# A nanobody on the ABM domain-containing protein from Rhodobacterales: questions and answers on its interface

Target, possibly one domain of a longer protein: MSKHVAEIVTFKLADGVSPADFTALMQRTEGFVRAQDGFVTRQLSQSEDGSWTDYVVWKDMATAQKVAQEFMQQDFTPEVMAAIAPDSASMRHEEVLWQMAP

Binder, the starting nanobody: QVQLVESGGGLVQAGGSLRLSCTASGYENDDYLGAWYRQAPGKERELVAAITGSGDTGYADSVKGRFTISRDNTKNTVSLQMDSLKPEDTAVYYCNAPPIDFPRNELLDFWGQGTQVTVSS

Predicted starting complex, target first:
Amino acid sequence: MSKHVAEIVTFKLADGVSPADFTALMQRTEGFVRAQDGFVTRQLSQSEDGSWTDYVVWKDMATAQKVAQEFMQQDFTPEVMAAIAPDSASMRHEEVLWQMAP
Amino acid sequence: QVQLVESGGGLVQAGGSLRLSCTASGYENDDYLGAWYRQAPGKERELVAAITGSGDTGYADSVKGRFTISRDNTKNTVSLQMDSLKPEDTAVYYCNAPPIDFPRNELLDFWGQGTQVTVSS
Repeated sequence: MSKHVAEIVTFKLADGVSPADFTALMQRTEGFVRAQDGFVTRQLSQSEDGSWTDYVVWKDMATAQKVAQEFMQQDFTPEVMAAIAPDSASMRHEEVLWQMAP
Repeated sequence: QVQLVESGGGLVQAGGSLRLSCTASGYENDDYLGAWYRQAPGKERELVAAITGSGDTGYADSVKGRFTISRDNTKNTVSLQMDSLKPEDTAVYYCNAPPIDFPRNELLDFWGQGTQVTVSS
């Protein structure tokens, strides 16, 4: 019985990238992510210290891995990678043990 | 057995040109993201340009219009043509082209040795 998997990416923006421009850039990825069989939910947030979190929930780890591979080949990917400070980025996967929605 | 080999760095006067090349040996296909990064002394590493297997590109704002990334999938090479060079472009340039089956949480840990570019005024 597979559990949902949270994919949590934290990072800082590259110099010269505004939060508004980055948000608009990441919105270009919506169609790709929404189309994935096994997509559950996503949110993009920023903390006061300028760190960003892209938090995605997938139905299982196999889906998360497949999507990560396909993401590296999309037309928006070079621009997304250019907007992120590379040494600031980290990714982890966590088993979702409980989830609540309105 | 996969390897990245960078070449083409050197010393050049401002306004000059250089072409960097990165050969990705041991790869089975061309569906990797090819990228050039750079790190100047005392600064954080930054992406310069990236290119997908199908040829989609992205550039850092500081190099748009001056640098062109390209790839030759028959030779698994990713090249960076650098024109109108400025002293601010002085850095070690790194190739990054992780294979498609490379561990996902280590994608930004797969680096070549780097090649020095020095632009004198």

## The site and the starting contacts

Numbering is sequential along each chain shown. The site on the target combines helix residues (Met61 to Gln73, then Thr77 to Ala82), strand residues (Val9 and Ala89 to His93) and loops carrying Asp15, Gln74, Asp75, Pro86 and Asp87. It offers nonpolar patches, a run of glutamines and several acids.

In the starting binder, Leu33 of CDR1 meets Met72, Ala50 and Thr52 of CDR2 meet Pro78, and framework Arg45 forms a salt bridge with Asp87. The structures and the effects described here are all computed from modelled interfaces; no experiment stands behind them.

## CDR2 against Pro78, Asp75 and the glutamines

Problem: The binder's Ala50 rests on the target's Pro78, and Asp56 lies against Asp75. State how A50P + D56P alters the interaction between binder and target.

Solution: The interaction is predicted to be greatly diminished, so the parent sequence stays as it is. The model finds no reliable placement for this variant, which leaves no new contacts to read. Proline restricts the backbone, and two of them may disturb the loop.

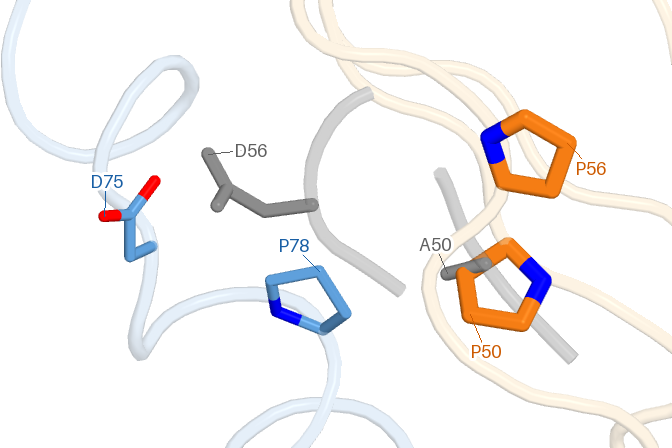
Close-up of A50P + D56P with target residues Asp75 and Pro78; old side chains are gray, new ones orange and the target's residues blue. The close-ups each come from a single predicted structure, whose polar contacts are dashed; only those that persist from model to model count as bonds in the text.

Problem: Asp56 touches Asp75, and Tyr59 only grazes Ala82. Is D56F + Y59L expected to increase the affinity of the binder for the target?

Solution: No; essentially no change is expected, and neither substitution is kept. Phe56 reaches Gln74 as well as Asp75, and Ile100 gains Met72, but Leu59 has no lasting contact and Arg45 loses its salt bridge with Asp87. The gains and losses may simply offset each other.

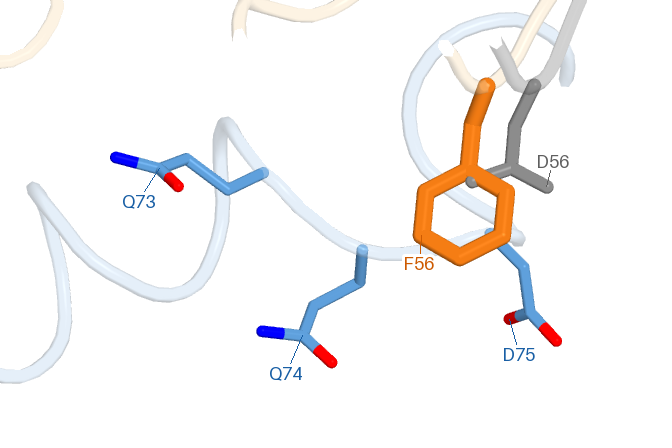
Close-up of D56F with target residues Gln73, Gln74 and Asp75.

Problem: Thr52 lies against Gln73 and Pro78. What does T52N do to the strength of the complex?

Solution: It strengthens it, by prediction, and T52N joins the parent sequence. Asn52 keeps Pro78 and adds a side-chain hydrogen bond to the backbone of Gln74. That polar contact, absent with threonine, is the likely reason.

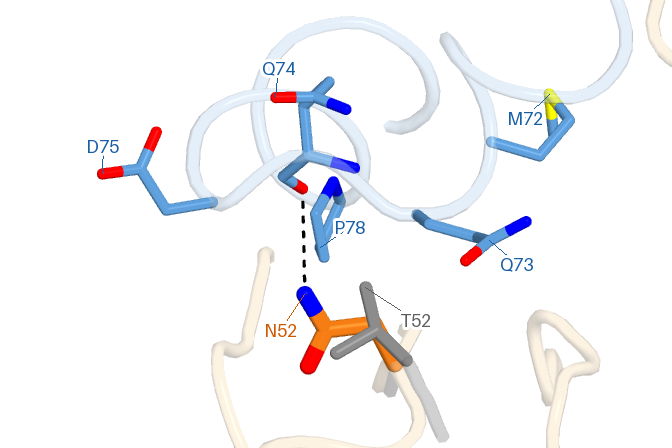
Close-up of T52N with target residues Met72, Gln73, Gln74, Asp75 and Pro78.

Problem: Ser54 has no steady contact, Asp56 touches Asp75, and Gly58 makes only marginal contact with Pro78, Glu79 and Ala82. Where does S54R + D56H + G58H stand relative to the parent sequence in binding the target?

Solution: Ahead of it, by prediction, and all three substitutions are carried forward. Arg54 now lies along Gln73, His56 spans Gln74, Asp75 and Pro78, and His58 rests firmly on Pro78, Glu79 and Ala82. Larger side chains probably fill space here, and Asp56 no longer sets a negative charge beside Asp75. The binder also shifts and Arg45 gives up its salt bridge, so the benefit cannot be assigned to one substitution.

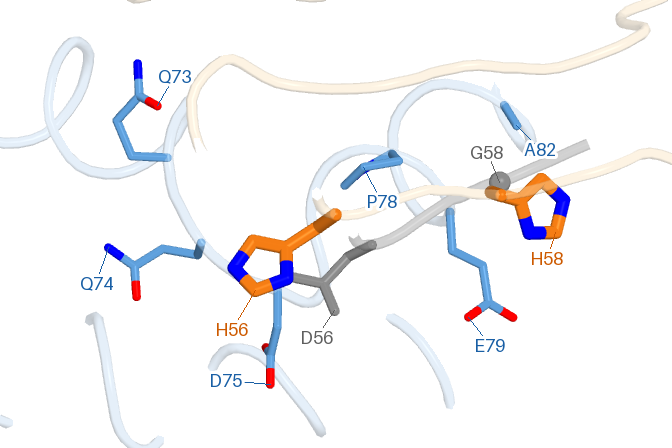
Close-up of D56H + G58H with target residues Gln73, Gln74, Asp75, Pro78, Glu79 and Ala82.

Problem: Ala50 still rests on Pro78, while His56 covers Gln74, Asp75 and Pro78. Would A50D + H56N likely compromise the hold of the binder on the target?

Solution: Yes, severely, according to the prediction, and the parent sequence is unchanged. No dependable placement emerges, so contacts cannot explain the result. A negative charge at position 50, facing nonpolar Pro78, is a plausible cause, but the two substitutions are not separated.

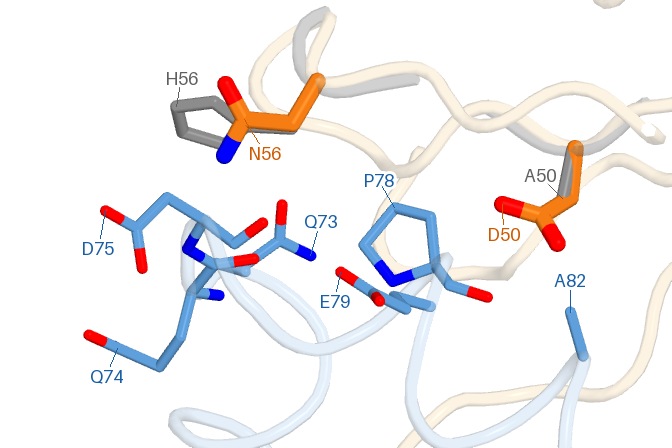
Close-up of A50D + H56N, the variant laid onto the earlier design's pose, with target residues Gln73, Gln74, Asp75, Pro78, Glu79 and Ala82.

Problem: Asn52 hydrogen-bonds through its side chain to the backbone of Met72 and Gln74, and rests on Gln73 and Pro78. Is the N52S variant predicted to be the better binder here?

Solution: No, it is predicted worse, and Asn52 stays. Ser52 still touches Gln73 and Pro78 but makes neither hydrogen bond, probably because its side chain is shorter. The Arg45 salt bridge with Asp87 returns, yet it does not make up the difference.

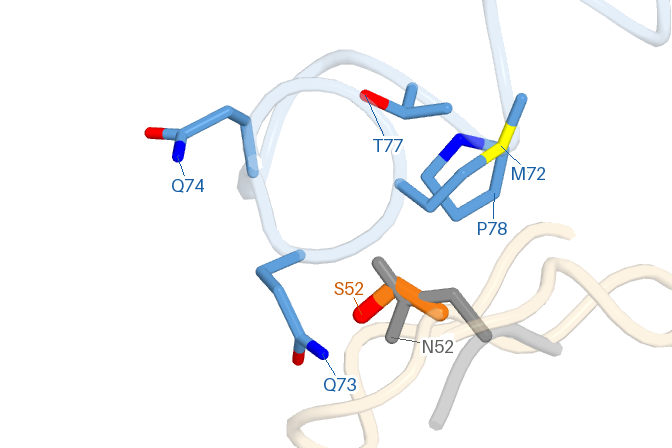
Close-up of N52S with target residues Met72, Gln73, Gln74, Thr77 and Pro78.

## CDR3 and CDR1 against the helix and strands

Problem: Arg54 lies along Gln73, Ile100 sits on Ala68 and Met72, and Asn105 touches Met61. State how R54Y + I100F + N105W alters the interaction.

Solution: The interaction is predicted to be diminished, and none of the three is kept. Tyr54 hydrogen-bonds to Gln73, Phe100 trades Ala68 for Gln69, and Trp105 moves to Met91. Meanwhile Asn52 loses Gln73, and Asp109 loses its hydrogen bond to the backbone of Asp87. The added aromatic bulk may displace these neighbors, though no single substitution can be blamed.

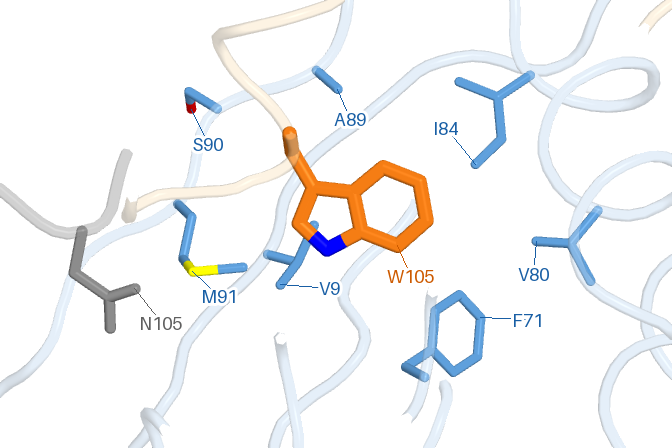
Close-up of N105W, the old binder laid onto the new pose, with target residues Val9, Phe71, Val80, Ile84, Ala89, Ser90 and Met91.

Problem: Leu33 meets Pro78 and Met81, Thr57 skims Pro78, and Asn105 touches Met61. Is L33W + T57L + N105Y expected to increase the affinity?

Solution: No; the expected affinity is about the same, and the parent sequence stays. Trp33 adds Met72, Leu57 still only skims Pro78, and Tyr105 turns to Val9. The binder shifts, and Asn52 loses Pro78. New nonpolar contact is probably paid for by contacts lost elsewhere.

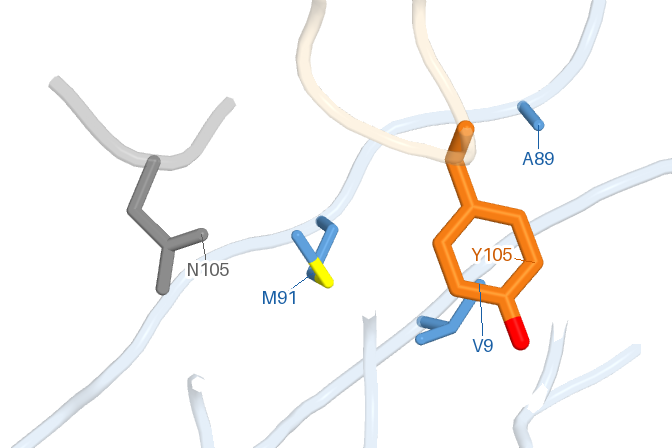
Close-up of N105Y, the old binder laid onto the new pose, with target residues Val9, Ala89 and Met91.

Problem: Tyr32 makes slight contact with Met72, and Ala50 rests on Pro78. What does Y32A + A50E do to the strength of the complex?

Solution: It weakens it greatly, by prediction, and both substitutions are dropped. Once more the model offers no trustworthy placement. Glu50 would bring a charge to a nonpolar spot, which is a likely but unisolated cause.

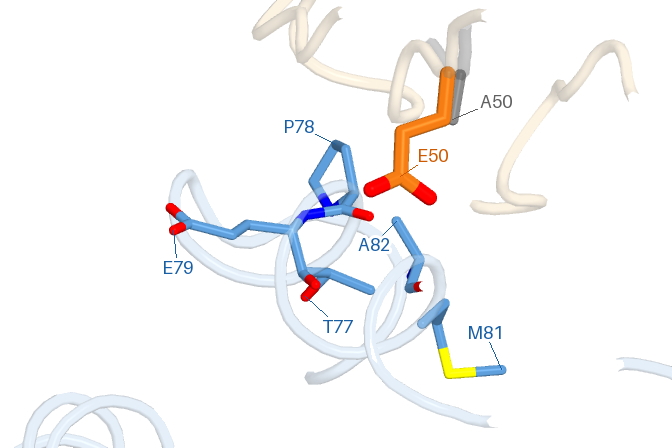
Close-up of A50E, the variant laid onto the earlier design's pose, with target residues Thr77, Pro78, Glu79, Met81 and Ala82.

Problem: Asp31 touches and hydrogen-bonds to Gln69, Leu33 meets Pro78 and Met81, and Ala50 rests on Pro78. Where does D31G + L33E + A50T stand relative to the parent sequence?

Solution: Far behind it, by prediction, and nothing carries over. There is no credible placement to inspect. Glu33 would put a charge against nonpolar Pro78 and Met81, while Gly31 has no side chain to reach Gln69; either could contribute.

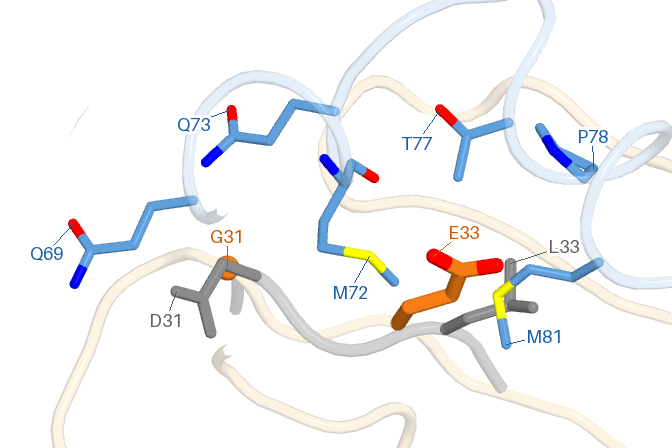
Close-up of D31G + L33E with target residues Gln69, Met72, Gln73, Thr77, Pro78 and Met81.

Problem: Asp31 hydrogen-bonds to Gln69. Asp109 hydrogen-bonds to the backbone of Asp87 but sits close to that residue's like charge. Would D31N + D109N likely compromise the hold on the target?

Solution: Unlikely; the hold is predicted to tighten, and both substitutions enter the parent sequence. Asn31 bonds to the backbone of Gln69, and Asn109 bonds to Asp87 itself. Removing the negative charge beside Asp87 probably helps, although the two changes are tested only together.

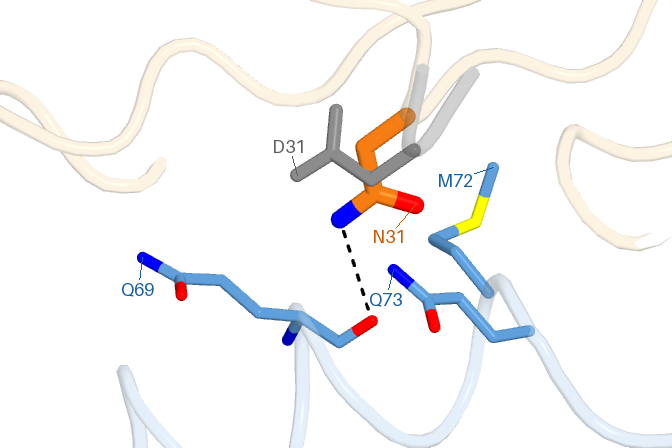
Close-up of D31N with target residues Gln69, Met72 and Gln73.

Problem: Tyr32 makes slight contact with Met72. Asn105 touches Met61, Gln65 and His93, and hydrogen-bonds to His93. Is the Y32K + N105K variant predicted to be the better binder?

Solution: No, it is predicted worse, and the parent sequence stands. Lys32 merely brushes Gln73 and Lys105 merely brushes Met91, while Asn31 loses its bond to the backbone of Gln69. The long, charged lysines probably fail to replace the contacts Asn105 had.

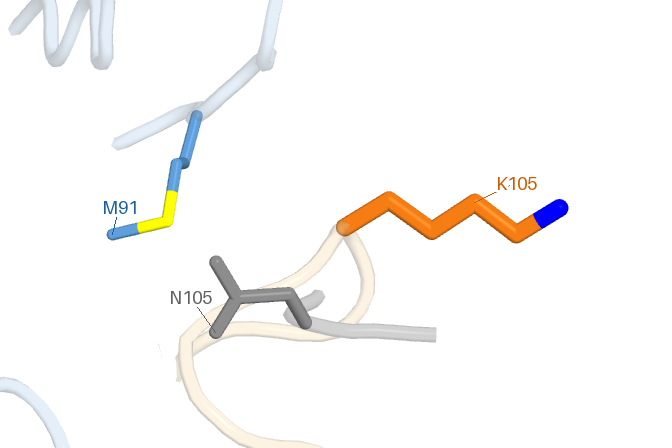
Close-up of N105K, the old binder laid onto the new pose, with target residue Met91.

## CDR2 and CDR3 around the helix edge and strands

Problem: His58 covers Pro78, Glu79 and Ala82. Phe102 rests on Gln69, and its backbone hydrogen-bonds to Gln65. State how H58N + F102L alters the interaction.

Solution: The interaction is predicted to be diminished, and His58 and Phe102 remain. Asn58 loses Ala82, and Leu102 has no steady contact. The binder shifts, and Asn105 also loses Met61 and its bond to His93. Both replacements are smaller, which probably leaves surface uncovered.

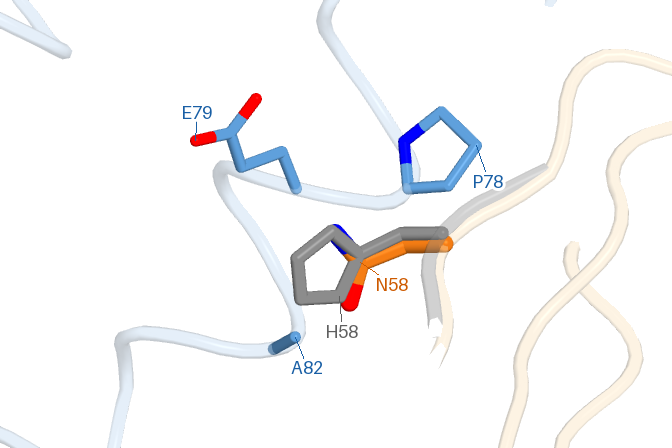
Close-up of H58N with target residues Pro78, Glu79 and Ala82.

Problem: Asn105 touches Met61, Gln65 and His93, with a hydrogen bond to His93. Is N105D expected to increase the affinity?

Solution: No; little or no change is expected, and Asn105 stays. Asp105 contacts Arg92 and His93, bonding to both the backbone and side chain of His93, but gives up Met61 and Gln65. One polar arrangement probably substitutes for another.

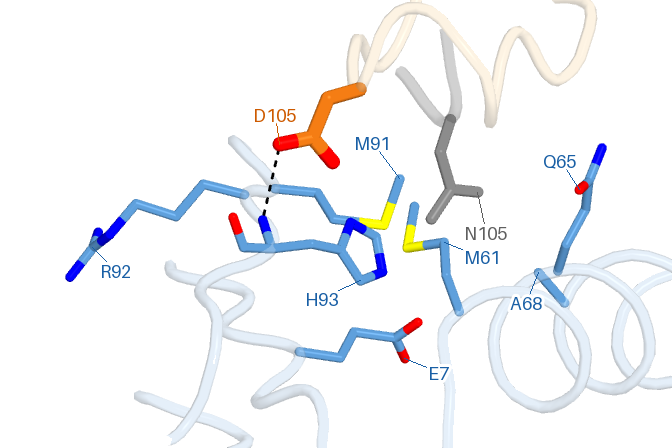
Close-up of N105D with target residues Glu7, Met61, Gln65, Ala68, Met91, Arg92 and His93.

Problem: Asn52 bonds to the backbone of Met72 and Gln74 and rests on Gln73 and Pro78, while Pro98 makes slight contact with Met72. What does N52Q + P98F do to the strength of the complex?

Solution: It weakens it greatly, by prediction, and neither is kept. Gln52 still bonds to the backbone, now of Gln73 and Gln74, and Phe98 reaches Met81. However, His56 loses Gln74 and Pro78, and Asn105 loses Met61. These losses point the right way, but do not fully explain so large a drop.

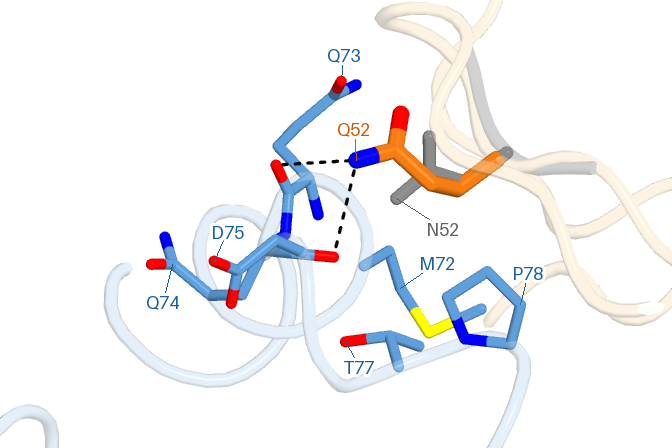
Close-up of N52Q with target residues Met72, Gln73, Gln74, Asp75, Thr77 and Pro78.

Problem: Gly53 has no steady contact, and Pro98 makes slight contact with Met72. Where does G53S + P98R stand relative to the parent sequence?

Solution: Ahead of it, by prediction, and both substitutions are carried forward. Ser53 only brushes Gln73, whereas Arg98 rests on Met81 and hydrogen-bonds to its backbone. Arginine's long polar side chain is the likelier source of the gain, though the pair is not separated.

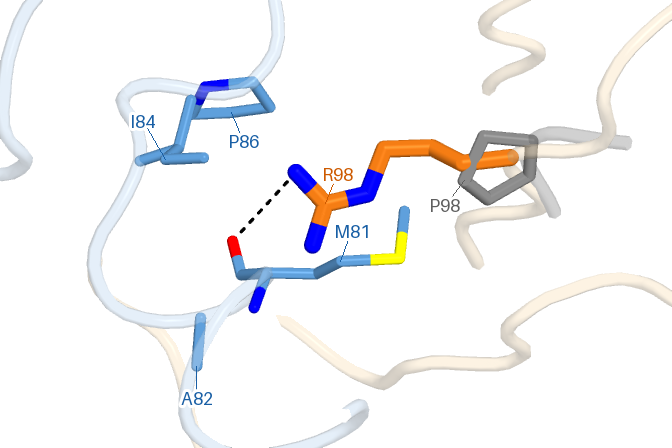
Close-up of P98R with target residues Met81, Ala82, Ile84 and Pro86.

Problem: Leu107 lies against Ala89, Ser90 and Met91. Would L107M likely compromise the hold on the target?

Solution: Unlikely; the predicted hold stays about the same, and Leu107 is retained. Met107 keeps Ala89 and Met91 but not Ser90. Both side chains are nonpolar and similar in size, which probably explains the small effect.

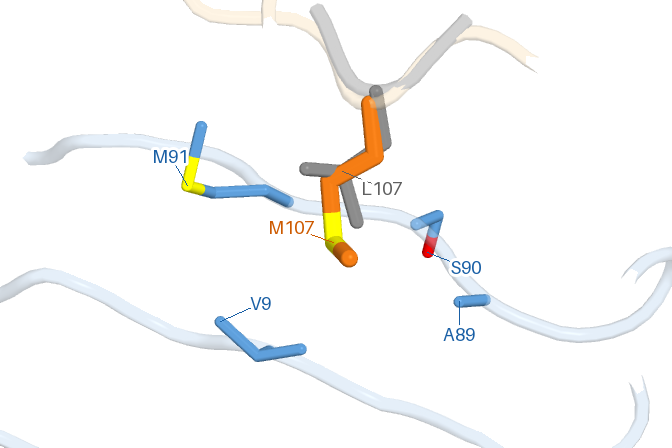
Close-up of L107M with target residues Val9, Ala89, Ser90 and Met91.

The best design is therefore the parent sequence carrying D31N, T52N, G53S, S54R, D56H, G58H, P98R and D109N, predicted to be far better than the start: QVQLVESGGGLVQAGGSLRLSCTASGYENDNYLGAWYRQAPGKERELVAAINSRGHTHYADSVKGRFTISRDNTKNTVSLQMDSLKPEDTAVYYCNARPIDFPRNELLNFWGQGTQVTVSS

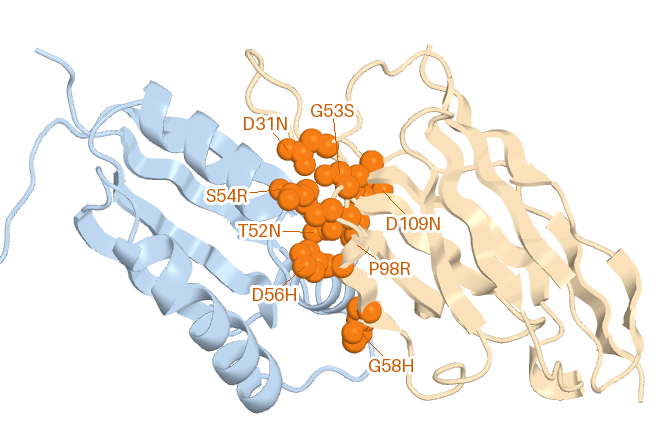
The whole final complex, target pale blue and binder pale orange, with the side chains that differ from the start as orange spheres.

## What this target wants from a binder

The predictions favor a CDR2 that follows the target from Met72 to Ala82. Position 52 suits asparagine, whose side chain bonds to the target's backbone; serine alone is predicted worse. Arginine at 54 and histidines at 56 and 58 give broad contact, but they arrive together, so their separate value is open. Position 50 seems best left as alanine: proline, aspartate, glutamate and threonine all accompany severe predicted losses, though always alongside other changes.

In CDR1, a nonpolar residue at 33 suits Pro78 and Met81, and asparagine at 31 can bond to the backbone of Gln69. In CDR3, the predictions favor arginine at 98 near Met81, a nonpolar residue at 107 against the strands, and probably phenylalanine at 102. Position 105 accepts asparagine or aspartate about equally, while lysine and tryptophan appear only in weaker combinations.

Near Asp87, an uncharged hydrogen-bonding residue at 109 looks preferable to an acid. The Arg45 salt bridge there seems dispensable, since a better-ranked design lacks it. The main things to avoid are acids facing Pro78 or the target's own acids, and bulk that pushes neighboring contacts away.